Side-chain replacements in a minibinder against an Ordospora MAGE domain

The target is a MAGE domain-containing protein from Ordospora, and the sequence used may be just one domain of it.

Target sequence: MDNLRTLVGEFIRIIIDKQSVSMPIRKQSIKDGLGITQKEMHMLIRQADTHLQKLGLELVGINKGRLVGIEHAEKFFIRRLKPSRMPPRIPIEDFKGIVVIFAFVILEHSCIEEKRLCNLLHNAGVMRSEEEFFQIISWAKKQGYLCTSKDNEQSIVELGWKYHCEFPGFDPRACLKAFASDTKEQS

The starting design is a three-helix minibinder of 69 residues: MNKYEAATFVLAIASEFAKQSFYLSPEEVLEFIEFIVKVIEKYADDKEVKKAAKKLKKKYKKKFKKAKK

Backbone model:
């Protein structure tokens, strides 16, 4: 009991320490740092999430840039159990670009070929060159806002774990309805 | 989806993100909206899209002027 409780505390501390730089931590790094077996790690994950929820927090599981169940996760992050009332802190220059990217990805059913996204952003005047496009995509992937995968030799862009953490329950259809009502009332 | 529907969708999404951005100053919000309007006007050459974008820009210009007082 006391050994498991100490390990839960160290598990949470390791994740919190990493979050000071806004990065999730690899499960394997925690396992190696605590010197525990795979079976012990599996039990520890469930216990840590239980304790976090008592504090209004939760353990977030991440695999290949996507939210997954904590039992299948390769990386962990801690977030508030209920949506944060504080908005995400994104510098204005990044905010301009990433919001347009989010909108086009959502428009394409939350899944878009990377080349097509590049063409859309270029035609819209958001990105002037492929180099500028790859720079913003690389940044967004590193932050966790986007993730990429291969599908039949094509690179596919999707919304990443951090988007889903910062904008939970975002409903594009509700936004469209509200926008139409606001525009009509102001005519 | 046609370009009118897509542009309206992008405007709606951008408007919602602007509303949620409490950490941005009124000037930064106006700058963001003007950027989005410029992007949409270039993306979709459509009279109704341009009308909707103009109304959105006018709305946030009014908000900016009120915030300065």
């Amino acid at each position: 009991m006391d050994n498991l409780r100490t390990l839960v505390g160290e598990f949470i501390r390791i994740i919190i320490d990493k979050q000071s730089v806004s990065m999730p931590i690899r499960k394997q790094s925690i396992k190696d740092g605590l010197g525990i077996t795979q079976k012990e790690m599996h039990m520890l994950i469930r216990q840590a999430d239980t304790h976090l929820q008592k504090l209004g927090l939760e353990l977030v599981g991440i695999n290949k840039g996507r939210l997954v169940g904590i039992e299948h996760a390769e990386k962990f992050f801690i977030r508030r159990l209920k949506p944060s009332r504080m908005p995400p802190r994104i510098p204005i220059e990044d905010f301009k670009g990433i919001v347009v990217i989010f909108a086009f990805v959502i428009l394409e059913h939350s899944c878009i070929e990377e080349k097509r996204l590049c063409n859309l952003l270029h035609n819209a005047g958001v990105m002037r060159s492929e180099e500028e496009f790859f720079q913003i995509i690389s940044w967004a992937k590193k932050q966790g806002y986007l993730c990429t995968s291969k599908d039949n030799e094509q690179s596919i862009v999707e919304l990443g774990w951090k988007y889903h953490c910062e904008f939970p329950g975002f409903d594009p259809r509700a936004c469209l309805k509200a926008f139409a009502s606001d525009t009509k009332e102001q005519s | 989806m046609n370009k009118y529907e897509a542009a309206t969708f992008v405007l709606a999404i951008a408007s919602e993100f602007a509303k949620q951005s409490f950490y941005l100053s009124p000037e930064e919000v106006l700058e963001f909206i003007e950027f989005i309007v410029k992007v949409i006007e270039k993306y979709a050459d459509d009279k109704e899209v341009k009308k909707a974008a103009k109304k959105l820009k006018k709305k946030y210009k009014k908000k900016f002027k009120k915030a300065k007082k």

The site on the target comprises a loop from Met86 to Ile90, a helical stretch from Ile92 to Leu107, a patch around Ala124 and Val126, and a segment from Tyr163 to Asp182. Nothing here rests on binding measurements; every structure and outcome is a prediction. Replacements always refer to the binder, and each design is compared with the working design, the best up to that point.

The first design, F9E with Q20R, scores far below the starting design. Binder Phe9 lies against target Ile106, Leu107 and Pro172, while Gln20 only grazes the target. The variant cannot be placed reliably. Putting a carboxylate on that nonpolar patch is the likelier cost, though the pair does not separate the two effects.

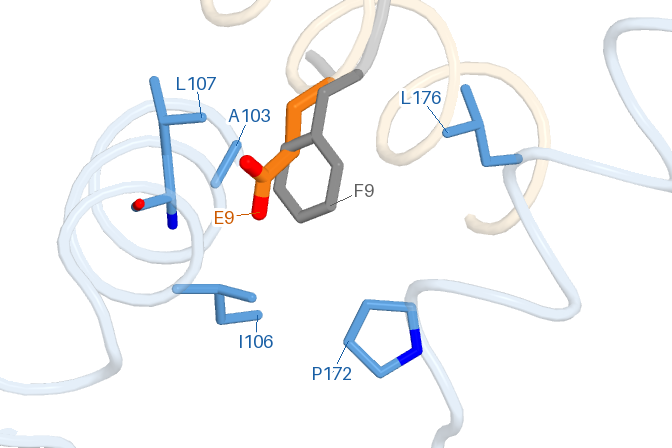
F9E laid onto the earlier pose near target Ile106, Leu107 and Pro172, with the old side chain gray, the new one orange and target residues blue. Dashes in these pictures mark polar contacts in a single prediction; the text goes by what most predictions agree on, which may be fewer bonds.

E28R with F35E is predicted to be very harmful. Binder Glu28 hardly reaches target Ile92, but Phe35 rests on target Lys96 and Val126. No dependable pose emerges. Glutamate could in principle pair with the lysine, yet it probably cannot replace the ring's broad nonpolar surface.

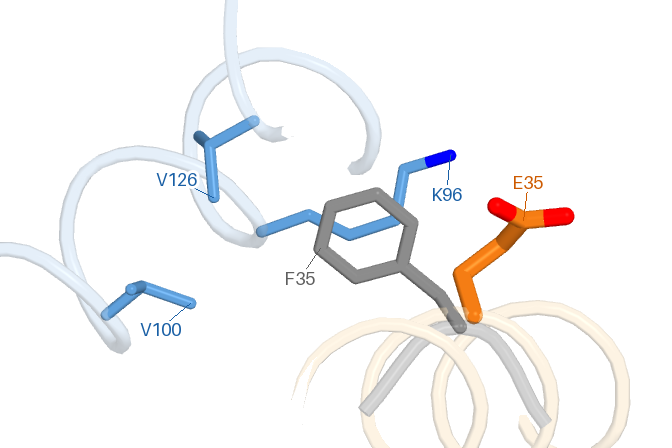
F35E beside target Lys96, Val100 and Val126.

A12M with F22D is computed to be unfavorable. Binder Ala12 sits against target Leu176 and Phe179, and Phe22 covers target Pro87. With the variant's placement uncertain, either crowding by methionine or the loss of ring-on-proline packing could be responsible.

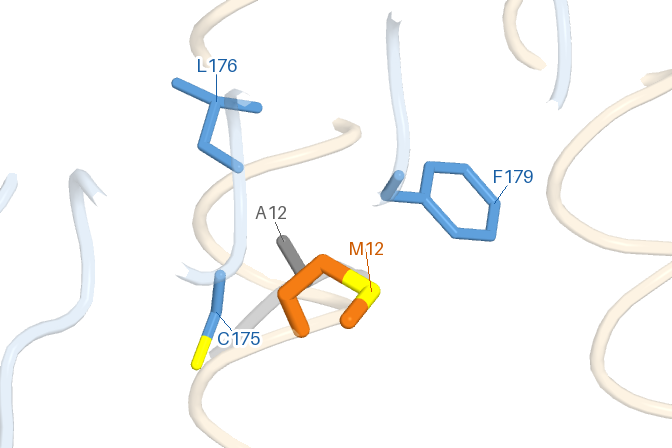
A12M beside target Cys175, Leu176 and Phe179.

The design with Y23L and K55N scores below the working design. Binder Tyr23 lies along target Pro87, Pro88 and Arg89 and hydrogen-bonds to the backbone of Pro88 and Ile90. Leucine merely brushes this loop, without those bonds, suggesting that it is too short. Binder position 55 trades target Ser187 for Gln186, and the salt bridge from binder Lys19 to target Asp182 also disappears.

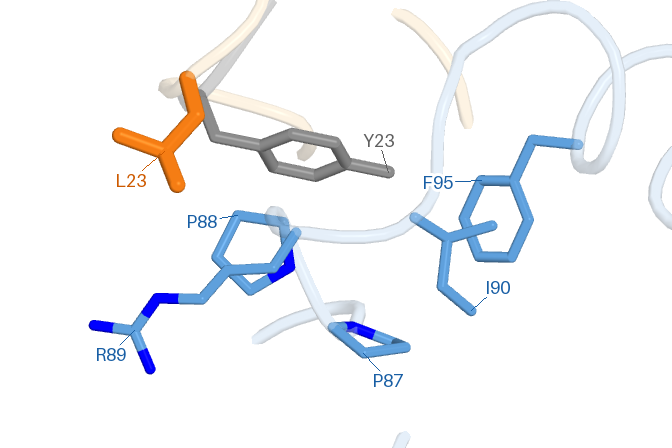
Y23L at the target loop from Pro87 to Ile90.

A12E together with F17I is computed to be strongly unfavorable, and the binding mode becomes unclear. Binder Phe17 occupies a pocket of target Phe95, Val99, Phe102, Phe167 and Phe170. Short, branched isoleucine may fill it poorly, while glutamate at 12 brings charge to a nonpolar contact.

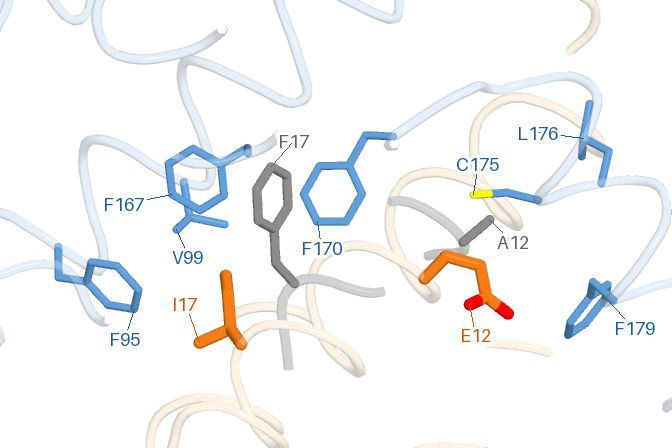
F17I and A12E near target Phe95, Phe167, Phe170, Leu176 and Phe179.

A6H with S21L is predicted to be harmful. Binder Ala6 touches target Leu107, and Ser21 sits at the fringe of target Pro87 and Phe95. Both replacements add bulk, but without a trustworthy pose the contacts cannot show which is at fault.

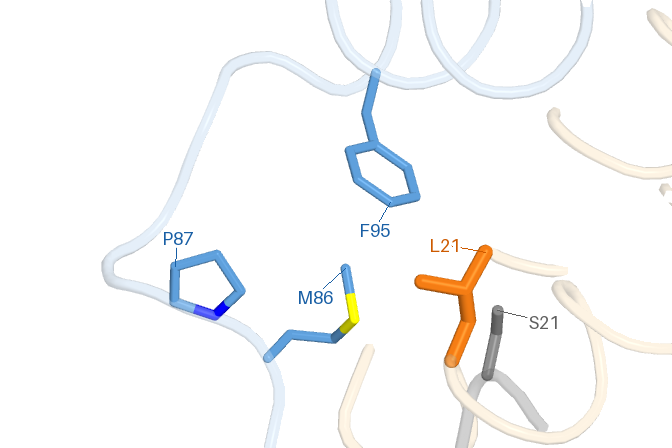
S21L near target Met86, Pro87 and Phe95.

Combining F35I and L56D gives a design that scores far below the working design and has no well-defined placement. Isoleucine keeps binder position 35 nonpolar but gives up the ring lying on target Lys96 and Val126. Aspartate puts a charge where binder Leu56 meets target Phe179, and might also destabilize the binder's third helix.

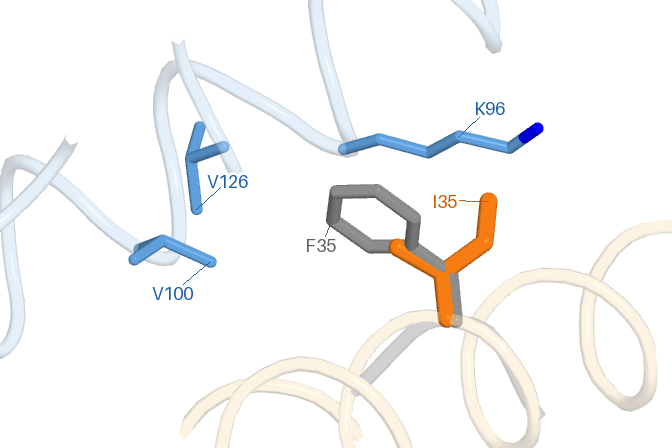
F35I laid onto the earlier pose beside target Lys96, Val100 and Val126.

F17A with E31H is predicted to be severely harmful. Alanine would leave the target's phenylalanine-lined pocket largely empty, and histidine removes the charge that binder Glu31 uses to pair with target Lys96. Any relief of repulsion from target Glu93 appears insufficient, and the complex is no longer modelled with confidence.

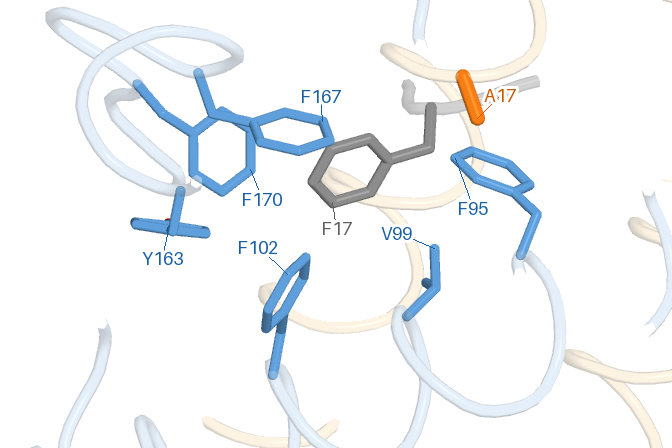
F17A among target Phe95, Val99, Phe102, Phe167 and Phe170.

F9E paired with F35M is computed to be highly unfavorable, again without a reliable pose. The binder gives up its rings against both target Leu107 and target Val126. Since F9E also appears in another large loss, this design says little about methionine at 35 by itself.

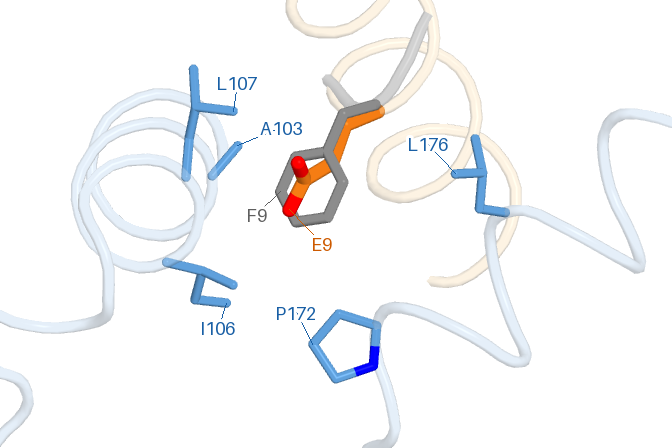
F9E laid onto the earlier pose beside target Ile106, Leu107 and Pro172.

F22Y with K42N scores above the working design and takes its place. Binder Tyr22 keeps the contact with target Pro87 and reaches Met86 too, while the shorter Asn42 settles against target Ala124 instead of Gly125. Both changes may give a closer fit at the rim of the site, and neither can be credited alone.

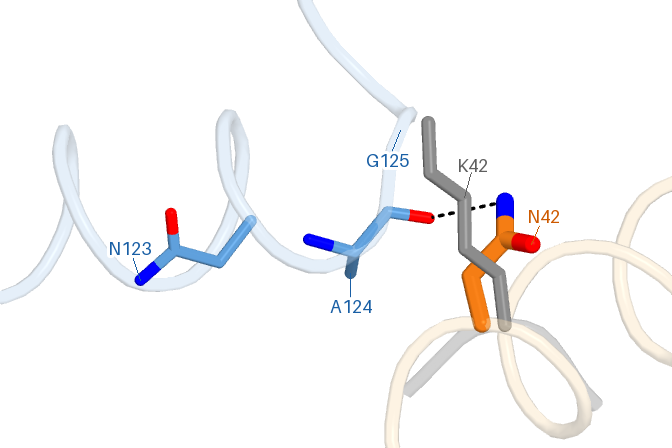
K42N beside target Asn123, Ala124 and Gly125.

T8L with Y23K is predicted to be harmful. Binder position 8 only skims target Leu176 with either side chain. Lys23, however, makes no lasting contact, giving up tyrosine's packing and backbone hydrogen bonds along the target loop. That loss probably outweighs the new contacts of binder Phe17 with target Ile106 and Tyr163.

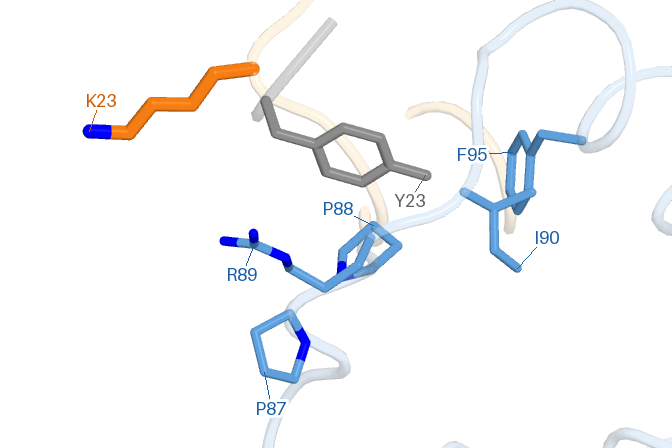
Y23K at target Pro87, Pro88, Arg89 and Ile90.

The pair F32M and Y43Q scores far below the working design. Binder Phe32 covers target Phe95, Lys96 and Val99, and Tyr43 meets target Phe104 and Ala124. The variant's position is unresolved, plausibly because flexible side chains replace two flat surfaces that seat the second helix.

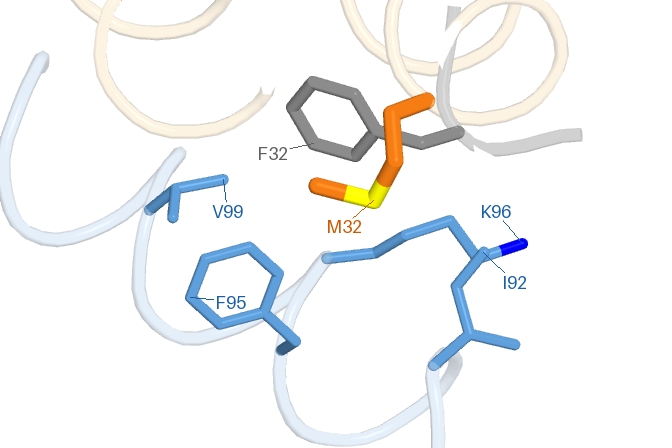
F32M beside target Ile92, Phe95, Lys96 and Val99.

F17W with Y22Q is computed to be unfavorable. Binder Trp17 still meets target Val99, Phe102 and Phe167 but loses Phe95 and Phe170, so the larger ring seems to match the pocket less well. Gln22 lets go of target Met86 and Pro87, and neighboring binder Tyr23 loses its hydrogen bond to target Pro88.

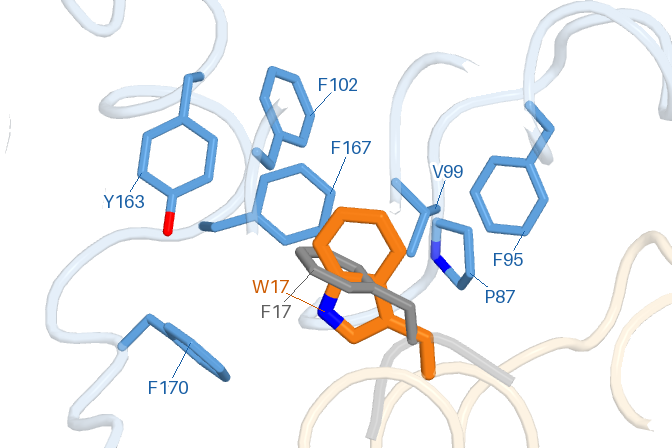
F17W among target Phe95, Val99, Phe102, Phe167 and Phe170.

S21A with A52Q is predicted to be helpful, and both are carried forward. Binder Ala21 rests on target Phe95, which serine scarcely reached, whereas Gln52 has less contact with target Phe179 than alanine had. Binder Ile13 also gains target Ile106, and binder Phe35 and Val39 gain target Val100. A small nonpolar group at 21 may let the binder seat more closely, although its effect is not isolated.

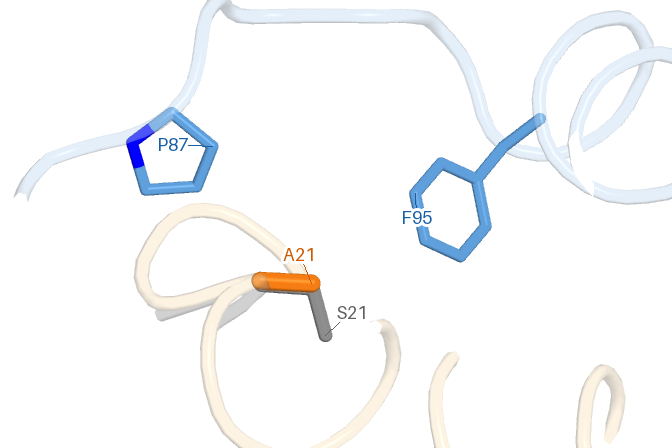
S21A beside target Pro87 and Phe95.

V10Y with A12W scores far below the working design. Binder Val10 contacts target Ala103 and Phe104, but Tyr10 finds no stable partner. The binder shifts, and Trp12 lies among target Val99, Phe102, Ile106 and Phe170 instead of on Leu176 and Phe179. Binder Phe9 loses target Pro172, and Ile13 loses target Ile106 and Phe170. The added bulk apparently pushes the first helix out of place, despite tryptophan's extensive contacts.

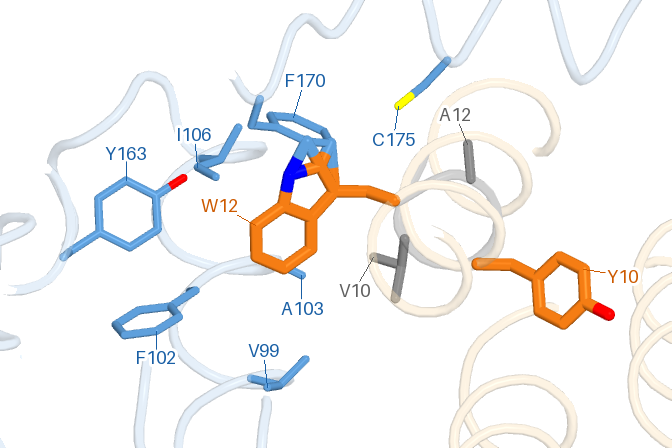
A12W and V10Y near target Val99, Phe102, Ala103, Ile106 and Phe170.

Q20R with Y23W is computed to be favorable and becomes the working design. Binder Arg20 reaches target Phe170, where glutamine only grazed Pro87 and Phe167. Trp23 keeps the hydrogen bond to the backbone of target Ile90 and trades Arg89 for Phe95, so its larger ring appears to bridge the target's loop and helix. Binder Val10 and Phe35 slip from target Phe104 and Val100, respectively. The presence of Q20R here points to F9E as the main cost in the first design.

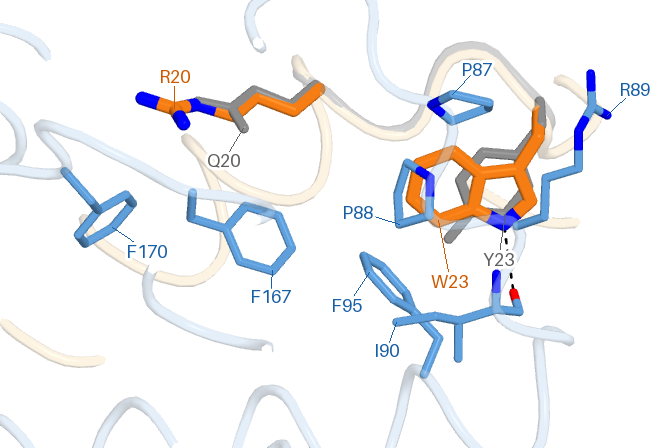
Y23W and Q20R near target Pro88, Ile90, Phe95 and Phe170.

A6K with F17M is predicted to be harmless, scoring about level with the working design, and is not kept. Binder Lys6 still touches target Leu107, though its charge lies close to target Arg116. Met17 retains target Val99, Phe167 and Phe170 but not Phe95 or Phe102. A flexible nonpolar chain may adapt to this pocket better than isoleucine, alanine or tryptophan, although each was tried with a different partner.

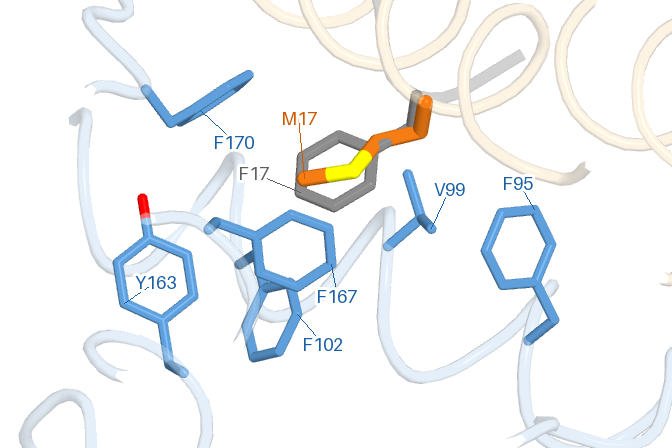
F17M among target Phe95, Val99, Phe102, Phe167 and Phe170.

The best design overall carries Q20R, S21A, F22Y, Y23W, K42N and A52Q. It scores far above the start, and its interface is modelled with confidence. In it, binder Asn42 hydrogen-bonds to the backbone of target Ala124, while Tyr22 no longer makes a clear target contact.

Its sequence is: MNKYEAATFVLAIASEFAKRAYWLSPEEVLEFIEFIVKVIENYADDKEVKKQAKKLKKKYKKKFKKAKK

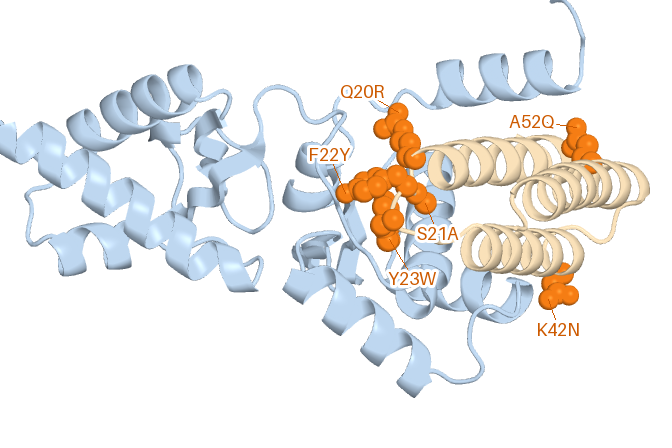
The whole final complex, with the target pale blue, the binder pale orange and side chains that differ from the start as orange spheres.

The predictions favor a largely nonpolar interface with closely matched side-chain sizes, though paired replacements make each individual preference an inference. Binder position 17 suits phenylalanine, with methionine apparently tolerated, in the pocket around target Val99, Phe167 and Phe170. The favored designs keep Phe9 against target Ile106 and Leu107, Phe32 and Phe35 around target Lys96, and Tyr43 on target Phe104. Small residues, Val10 and Ala12, seem to let the first helix lie close, with Ile13 on target Ala103 and Phe170.

In the binder loop, the predictions favor alanine at 21, an aromatic at 22, and an aromatic hydrogen-bond donor at 23, tryptophan in the best design, facing the backbone of target Ile90. Polar groups fit at the edges: Arg20 on target Phe170, Asn42 at target Ala124, Glu31 paired with target Lys96, and Lys19 and Lys59 paired with target Asp182. The changes to avoid are acidic residues on the nonpolar face, added bulk at 10 and 12, short side chains at 17, and loss of the ring at 23 or 35.